# Side-chain changes in an antibody Fv against ribosomal protein uL18c

The antibody Fv studied here covers a largely helical face of the large ribosomal subunit protein uL18c from Florideophyceae. Charged side chains share this surface with hydrophobic patches and adjoining loops. All structures are models, and computation rather than experiment decides whether a change strengthens binding, weakens it or leaves it alone.

Target sequence: MRNKIKGTSVRPRFYVFRSNKHIYAQIIDDTNNTVLTSSSSISQDIKINYKVKLYGNCKISKVIGCDIANKALKKGITQVVFDRGHKLYHGRIKALAEAAREQGIKF

Starting Fv: VH: EVQLVESGGGLVQPGGSLRLSCAASGFTLDDAYIHWVRQAPGKGLEWVARINLLIGATRYADSVKGRFTISADTSKNTAYLQMNSLRAEDTAVYYCAKIDFFSDYNTMDVWGQGTLVTVSS VL: DIQMTQSPSSLSASVGDRVTITCRASQDLYMFGTNKLAWYQQKPGKAPKLLIYWASNLQSGVPSRFSGSGSGTDFTLTISSLQPEDFATYYCQQYDYLPRTFGQGTKVEIK

In silico complex, binder last:
């Protein structure tokens, strides 16, 4: 069982979690209990902007990773602590994380 | 056949400007990464800039940040590198290279043949 | 930035020789089950050509005499039996973080 991962204002927590159909990402400042930004495959702006319905699960995971990283970078957040939750690492989480790193988020 | 063709290189004085083009054929520039990589004469490869065409996000090497701008015009299926305030150390062959945004291996598998930029008084 | 150091800078070998080129990264390239290391071949006047991705996976169309090995920070490109068409400069590249960085290159000359 993994110990609790915590982020700070300077290096917030990059939390990724999934359900059967969707994937979610959040950048969290645990010291202030604040979600700094988020992205998910269920959000209406993701569906409109990226035509999410047309992509398979790994493709949408790359889009979400790209989106959350771009939003974080626009807020000046460049370094995070990665937290995949309680699930074992697998293809969708990997795809999301690799896309985020390609945008320039360090973890 | 997937191809990239660079153009716009030439001789320019220090402080001058050039715009390089990277014309794509055999695929559409709407869900790819386009990278610019340069090679000074007799030297190795140096990454310069990247545009993520899915979201329009750009990244630059520190050596060119603030002087170079990468962009794309999807109606012309072409990416561009606007180079301002050119210096002698910018002299190089400039290649554009493609990565498919959705590929698993995320490597530069298609390269253009390059265009030479010479910055000299 | 991740610094990439290749060795040797040049070598001279005969057709049929086994050639080994090494590449060292300033930080670990193993992330999410794969090493973010590629090898390229460049002949004079030509663009680089991808040989190997994920440190050890051969790109389609690349002869099986090329192989890559290593993990983390230390990587090797091997040509098991050098052919005349293998006269070229070889570059390693990390693609874990931007800027994507290349080794300084290894020029392979055939006697």
């Amino acid at each position: 069982m993994r110990n609790k991962i915590k982020g700070t204002s300077v290096r917030p927590r990059f939390y990724v979690f999934r359900s059967n159909k969707h994937i979610y990402a959040q950048i969290i400042d645990d010291t202030n209990n604040t979600v700094l930004t988020s992205s998910s495959s269920i959000s209406q702006d993701i569906k409109i902007n990226y035509k999410v319905k047309l992509y398979g699960n790994c493709k949408i995971s790359k889009v979400i990773g790209c989106d959350i990283a771009n939003k974080a970078l626009k807020k000046g957040i460049t370094q995070v602590v990665f937290d995949r939750g309680h699930k074992l690492y697998h293809g969708r989480i990997k795809a999301l994380a690799e896309a985020a790193r390609e945008q320039g988020i360090k973890f | 056949e997937v191809q990239l063709v660079e153009s716009g290189g030439g001789l320019v004085q220090p402080g001058g400007s050039l715009r390089l083009s990277c014309a794509a054929s055999g695929f559409t520039l709407d869900d790819a990464y386009i990278h610019w990589v340069r090679q000074a004469p007799g030297k190795g490869l140096e990454w310069v800039a990247r545009i993520n065409l899915l979201i329009g996000a750009t990244r630059y090497a520190d050596s060119v940040k603030g002087r170079f701008t990468i962009s794309a015009d999807t109606s012309k299926n072409t990416a561009y590198l606007q180079m301002n305030s050119l210096r002698a150390e910018d002299t190089a062959v400039y290649y554009c290279a493609k990565i498919d945004f959705f590929s698993d291996y995320n490597t530069m598998d298609v390269w253009g043949q390059g265009t030479l930029v010479t910055v000299s008084s | 930035d991740i610094q990439m150091t290749q060795s040797p800078s040049s070598l001279s070998a005969s057709v049929g020789d086994r050639v080994t080129i090494t590449c060292r990264a300033s930080q670990d390239l193993y992330m999410f089950g794969t090493n973010k290391l590629a090898w390229y071949q460049q002949k004079p006047g030509k663009a680089p050509k991808l040989l190997i991705y994920w440190a050890s996976n051969l790109q389609s169309g690349v002869p099986s005499r090329f192989s890559g090995s290593g993990s983390g920070t230390d990587f090797t490109l091997t040509i098991s039996s050098l052919q005349p068409e293998d006269f070229a400069t070889y570059y390693c590249q990390q693609y874990d973080y931007l800027p994507r960085t290349f080794g300084q290159g290894t020029k392979v000359e055939i006697k």

Numbering is sequential along each chain. Binder residues are marked HC (heavy chain) or LC (light chain), and unmarked residues belong to the target. At the outset, HC CDR-H2 and CDR-H3 cover the helix bearing K59, K62, V63 and C66, both chains meet the helix running through E98, R101, E102 and Q103, and the LC reaches F82, Y89 and F107. Each trial modifies, and is compared with, the parent sequence, meaning the best design so far.

## Trial 1

Changing N to Y at HC position 106 and M to F at LC position 31 is favored by the calculation. In CDR-H3, HC N106 hydrogen-bonds to E102, whereas the tyrosine lies against E102 and hydrogen-bonds to K62, linking the helices. In CDR-L1, LC F31 extends the methionine's contact with R101 to A97, E98 and F107. HC D104 also gains a salt bridge to K62. Either ring may help by covering more surface, and both enter the parent sequence.

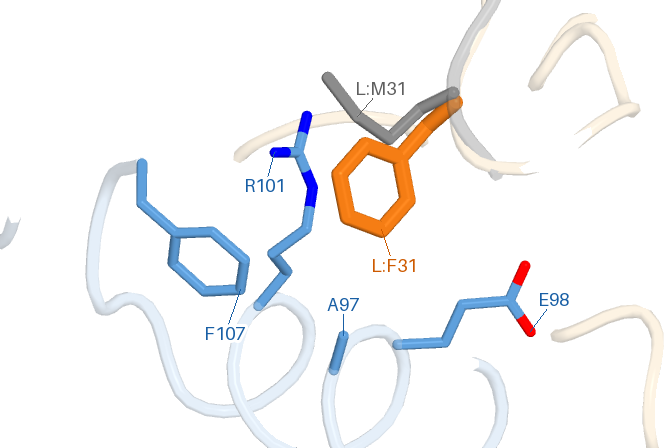
M to F at LC position 31 beside A97, E98, R101 and F107, with the old side chain gray, the new one orange and target residues blue. These views use one predicted model apiece and draw its polar contacts as dashes; some don't hold up in repeat predictions, and the text doesn't count them.

## Trial 2

The HC takes A to K at position 32, I to M at 99 and F to I at 101, and the LC takes N to S at 57; the calculation favors the combination. Flexible HC M99 in CDR-H3 rests against E102, which the isoleucine only grazes. HC I101, however, gives up most of the phenylalanine's packing on K62, V63 and C66, while HC 32 and LC 57 have no lasting target contact. The contacts do not clearly explain the gain. All four changes are carried forward.

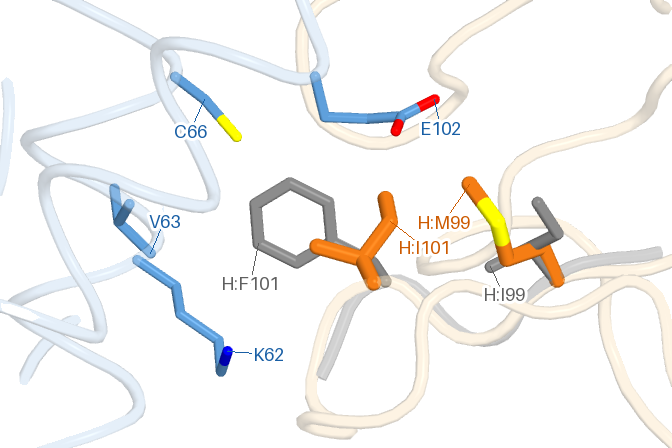
F to I at HC position 101 and I to M at HC position 99, with K62, V63, C66 and E102.

## Trial 3

Together, I to L at HC position 55 and F to N at HC position 102 are disfavored. HC L55 in CDR-H2 keeps Y50 and C66 but loses N70. HC F102 in CDR-H3 spreads over Y55, K59, K62 and V63, while the small, polar asparagine reaches only K59. Lost nonpolar coverage, including that of the lysines' hydrocarbon stems, is a plausible cause.

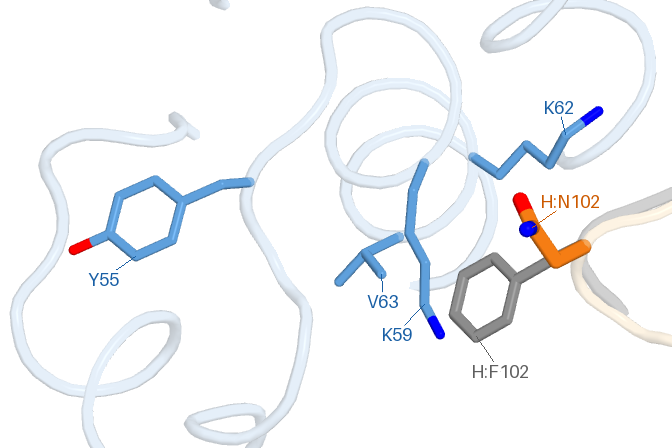
F to N at HC position 102, with Y55, K59, K62 and V63.

## Trial 4

With F to Y at LC position 32 and Y to S at LC position 97, the calculation is essentially unchanged, so the parent sequence stands. LC Y32 trades F82, K94 and A97 for Y89. In CDR-L3, the short LC S97 loses the tyrosine's hydrogen bonds to R101 and the F107 backbone, along with its packing on R101 and K106. Those interactions may be dispensable, or offset by new contacts between HC R50 and Q103.

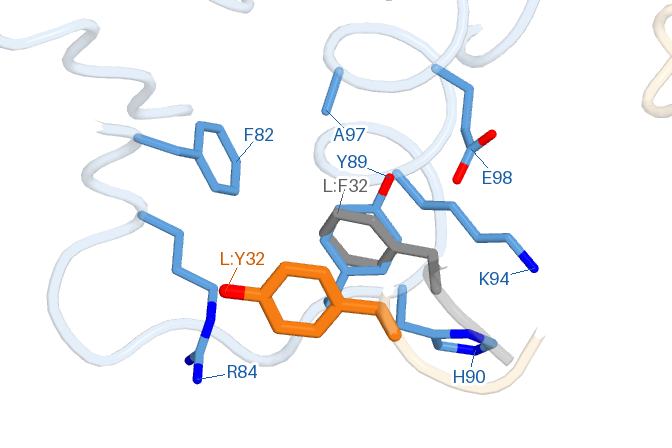
F to Y at LC position 32, with F82, Y89, K94 and A97.

## Trial 5

The calculation neither favors nor disfavors F to M at HC position 102 combined with D to Y at LC position 96. HC M102 loses V63 but still covers Y55, K59 and K62, suggesting that a long nonpolar chain can replace the ring. In CDR-L3, the salt bridge from LC D96 to R101 gives way to packing and a hydrogen bond, while LC Y97 loses its own hydrogen bond to R101. Neither change is kept.

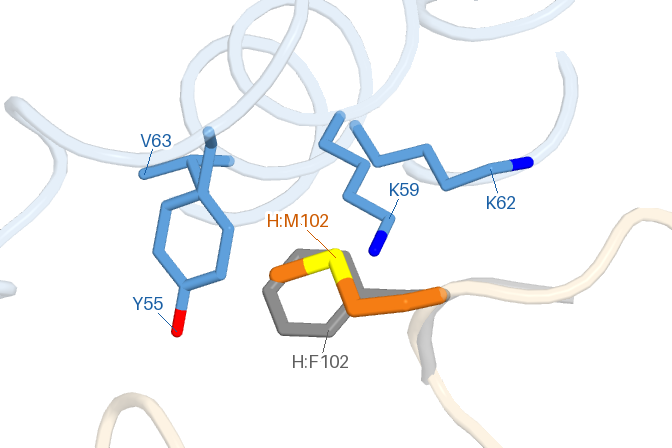
F to M at HC position 102, with Y55, K59, K62 and V63.

## Trial 6

Changing L to F at HC position 29 and F to E at LC position 32 makes no appreciable difference. HC 29 in CDR-H1 stays clear of the target. LC E32 leaves F82, K94 and A97, instead forming a salt bridge with R84 and touching Y89, and HC R50 gains a salt bridge to E102. New charge pairs may compensate for lost packing. The parent sequence is retained.

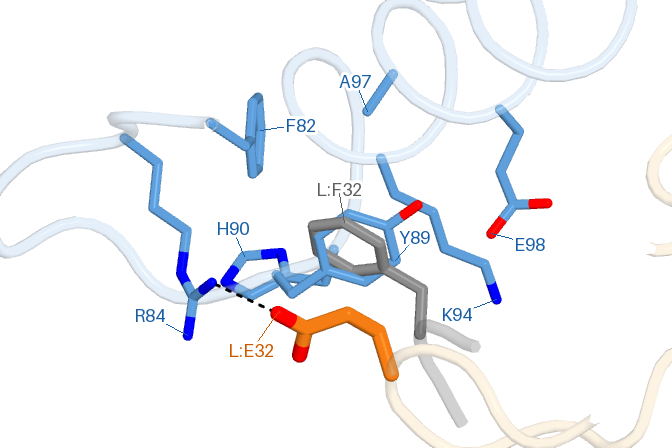
F to E at LC position 32, with F82, R84, Y89, K94 and A97.

## Trial 7

In the LC, Y to N at position 30 and D to Y at position 96 are jointly favored by the calculation. LC 30 in CDR-L1 has no stable contact either way. LC Y96 replaces the salt bridge to R101 with packing and a hydrogen bond from its own backbone, and HC R50 and HC N52 engage Q103 more fully. An aromatic ring suits arginine's flat guanidinium group, but the same change occurs in the neutral trial 5, so it cannot take sole credit. Both changes join the parent sequence.

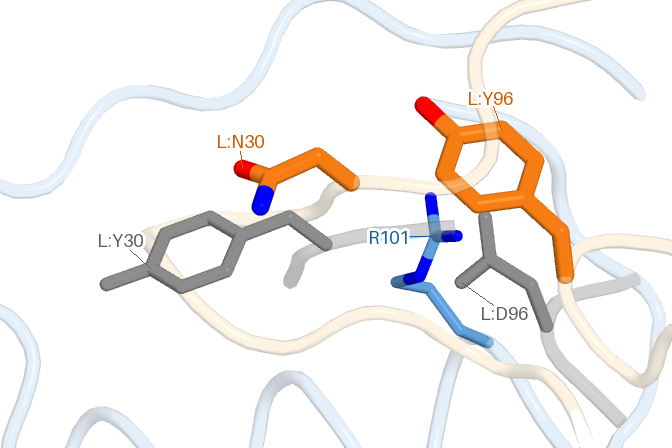
D to Y at LC position 96 and Y to N at LC position 30, shown with R101.

## Trial 8

The calculation strongly disfavors a set comprising A to G at HC position 57, Y to V at HC 106, Y to R at LC 96 and L to H at LC 98. HC V106 retains E102 but cannot reach K62 or E98. LC R96 hydrogen-bonds to the F107 backbone yet brings positive charge close to R101, and LC H98 loses the leucine's contact with G104. HC 57 remains marginal, while HC R50 and HC R59 lose hydrogen bonds to the backbone of E102 and Q103, respectively. Repulsion and lost contacts probably both contribute.

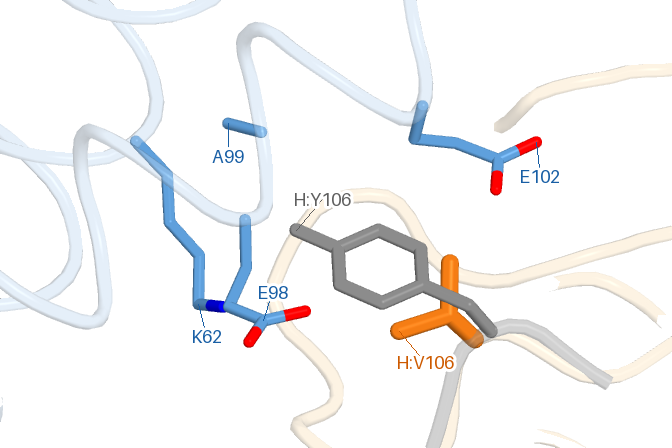
Y to V at HC position 106, with K62, E98, A99 and E102.

## Trial 9

Predicted binding holds level after K to S at HC position 32 and I to V at HC position 55. HC 32 remains out of contact. HC V55, smaller but branched like isoleucine, still meets Y50, C66 and N70, and HC L54 gains V63. This patch seems to accept either side chain, and the parent sequence stays.

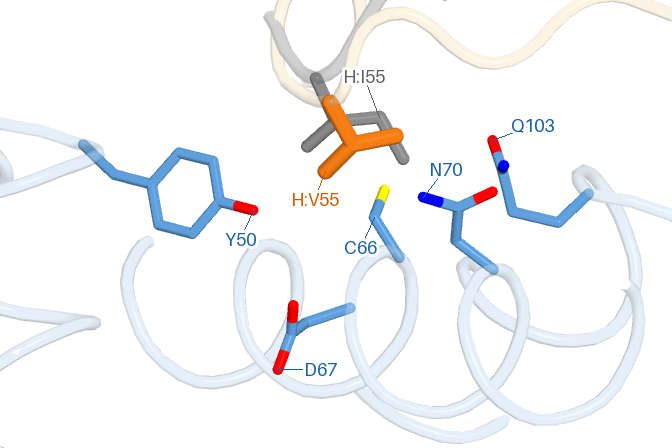
I to V at HC position 55, with Y50, C66 and N70.

## Trial 10

For F to Y at LC position 32 with L to P at LC position 98, the calculation shows no preference. LC Y32 keeps Y89 but loses F82, and LC P98 sits against G104 as the leucine does. Modest nonpolar contact may suffice at that loop. Neither change is adopted.

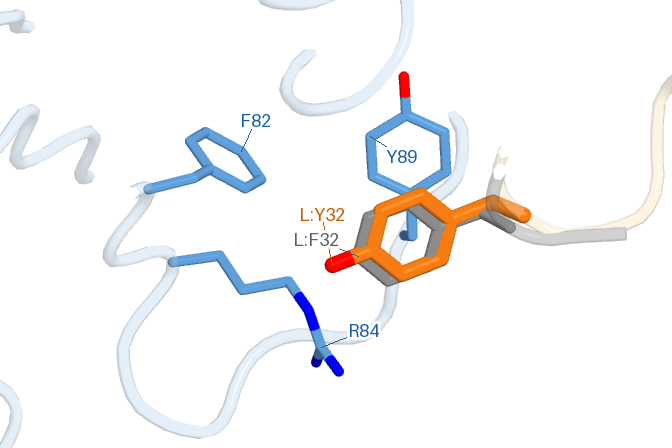
F to Y at LC position 32, with F82, R84 and Y89.

## Trial 11

In the HC, M to I at position 99, F to R at 102 and Y to V at 106, together with L to D at LC position 98, are heavily disfavored. HC I99 largely withdraws from E102, and HC V106 again loses K62 and E98. HC R102 hydrogen-bonds to K62 through its backbone, but abandons the packing on K59, K62 and V63 and sets a like charge beside K59. LC D98 only brushes G104. Placing charges where nonpolar groups fit is a likely cost, though no single change is isolated.

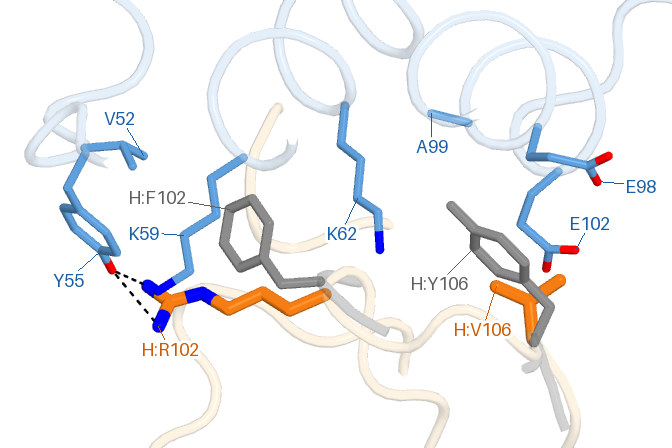
F to R at HC position 102 and Y to V at HC position 106, with K59, K62, E98 and E102.

## Trial 12

The pairing of L to F at HC position 29 with M to R at HC position 99 is neutral in the calculation. HC 29 again makes no steady contact. HC R99 preserves the packing on E102 and adds a salt bridge, while HC Y106 loses its hydrogen bond to K62. The effects may cancel, or another positive charge may add little where LC R100 already pairs with E102. The parent sequence is unaltered.

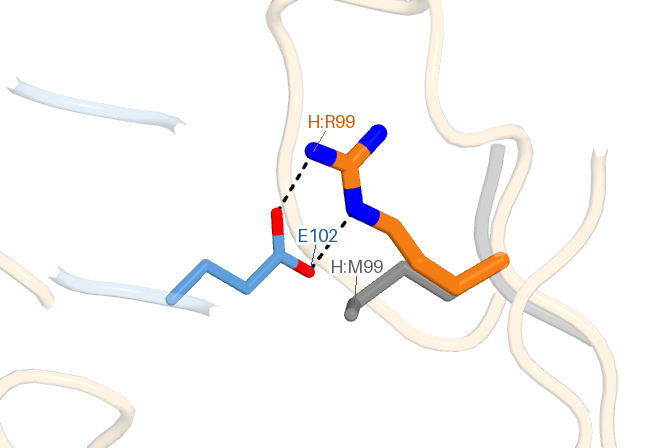
M to R at HC position 99, with E102.

## Trial 13

Neither gain nor loss is computed for R to M at HC position 59 with Y to F at LC position 96. HC M59 in CDR-H2 forfeits the arginine's hydrogen bond to the Q103 backbone and merely skims L73, Q103 and G104. LC F96 reproduces the tyrosine's contacts with R101, suggesting that the hydroxyl is unnecessary. Both changes are set aside.

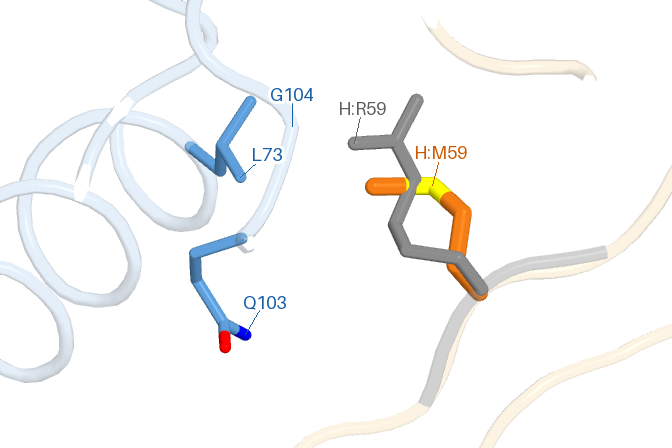
R to M at HC position 59, with L73, Q103 and G104.

## Trial 14

Changing Y to I at HC position 106 and R to Q at LC position 100 is disfavored by the calculation. HC I106 loses stable contact with K62, E98 and E102, and the uncharged LC Q100 in CDR-L3 cannot maintain the salt bridge to E102. HC S103 also loses its backbone hydrogen bond to K62. HC Y105 now lies on E98, A99 and E102, apparently without making up for these losses.

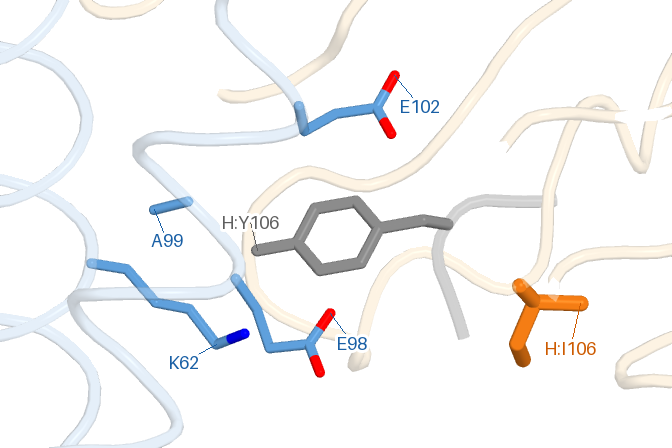
Y to I at HC position 106, with K62, E98, A99 and E102.

## Trial 15

Four HC changes, I to V at position 55, G to N at 56, Y to K at 105 and T to V at 107, leave predicted binding much as it is. HC V55 holds C66 and N70 but this time loses Y50, and HC L54 gains V63. The other three positions lack steady contact before and after, which may explain their tolerance. None is carried forward.

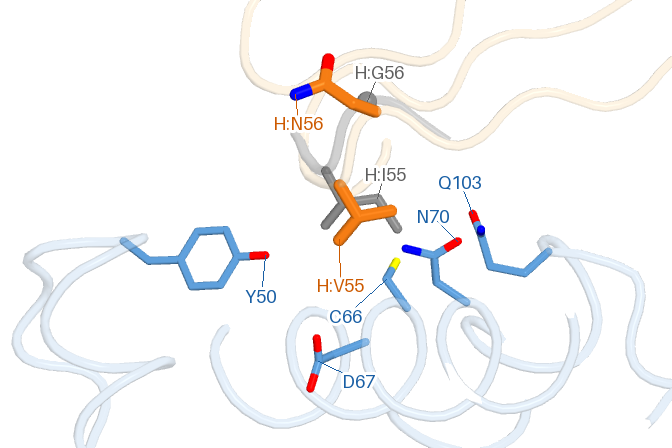
I to V at HC position 55 and G to N at HC position 56, with Y50, C66 and N70.

## Trial 16

The HC changes H to P at position 35, R to G at 50, I to F at 101 and D to E at 104 are disfavored by a wide margin. HC G50 has no side chain to replace the arginine's hydrogen bonds to the backbone of E102 and Q103, and HC Y33 loses its bond to Q103. The longer HC E104 fails to keep the salt bridge with K62. HC P35 loses a faint contact with E102 and may distort the base of CDR-H1. New packing by HC F101 on K62, C66 and A99 evidently does not rescue the design.

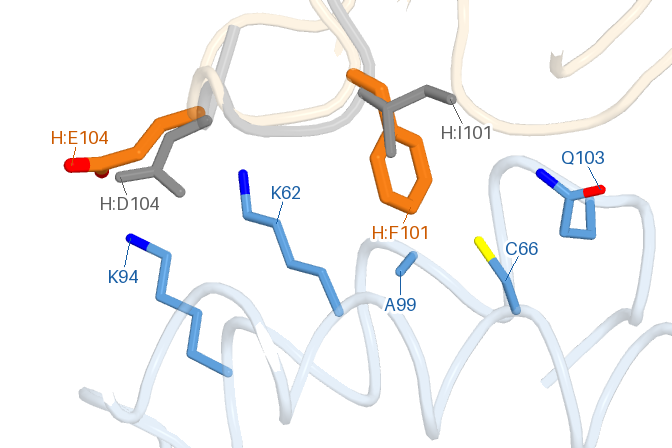
I to F at HC position 101 and D to E at HC position 104, with K62, C66 and A99.

## Trial 17

The calculation is indifferent to I to L at HC position 101 with Y to W at LC position 97. HC L101 is as peripheral as the isoleucine, just reaching K62 and C66. LC W97 rests on K106 as the tyrosine does, so the larger ring appears to add little. The parent sequence stands.

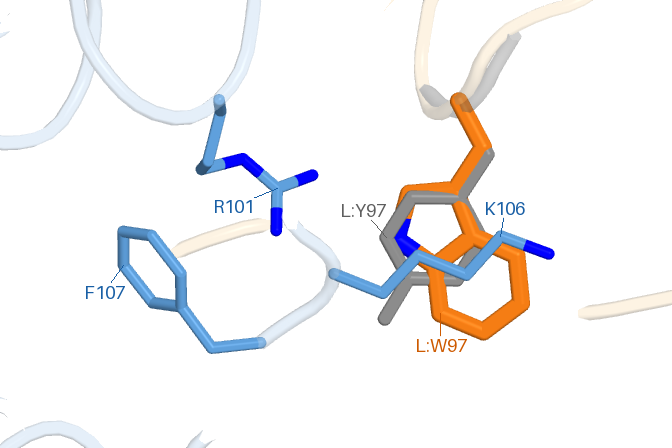
Y to W at LC position 97, with R101, K106 and F107.

## What the predictions favor against uL18c

The best design comes from trial 7 and includes the changes of trials 1 and 2. It is strongly favored over the starting Fv, and its interface is modelled with confidence.

Final Fv: VH: EVQLVESGGGLVQPGGSLRLSCAASGFTLDDKYIHWVRQAPGKGLEWVARINLLIGATRYADSVKGRFTISADTSKNTAYLQMNSLRAEDTAVYYCAKMDIFSDYYTMDVWGQGTLVTVSS VL: DIQMTQSPSSLSASVGDRVTITCRASQDLNFFGTNKLAWYQQKPGKAPKLLIYWASSLQSGVPSRFSGSGSGTDFTLTISSLQPEDFATYYCQQYYYLPRTFGQGTKVEIK

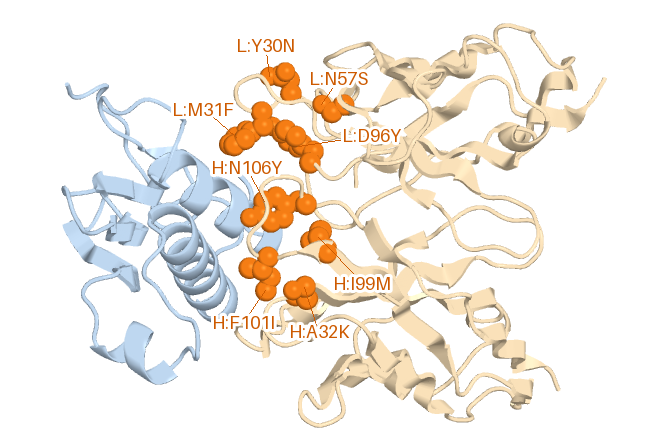
The final complex, with the target pale blue, the binder pale orange and side chains that differ from the start as orange spheres.

Because changes come in groups, individual preferences remain inferences. The predictions favor an interface centered on K62, R101, E102 and Q103. Tyrosine at HC 106 spans the two helices, and every design with valine or isoleucine there fares worse. HC R50, HC Y33 and HC N52 supply hydrogen bonds around Q103, while HC D104 and LC R100 provide opposite charges for K62 and E102. A long side chain at HC 99, methionine or arginine, reaches E102.

Around this core, the predictions favor aromatic rings at LC 31 and LC 96 against R101, phenylalanine or methionine at HC 102 over the lysine stems, isoleucine or valine at HC 55, and a nonpolar residue at LC 98. LC 32, LC 97 and HC 59 appear more permissive. The features to avoid are those of the disfavored designs: added positive charge beside K59 or R101, a small polar residue at HC 102, a short branched one at HC 106, and loss of the polar contacts made by HC R50, HC D104 and LC R100.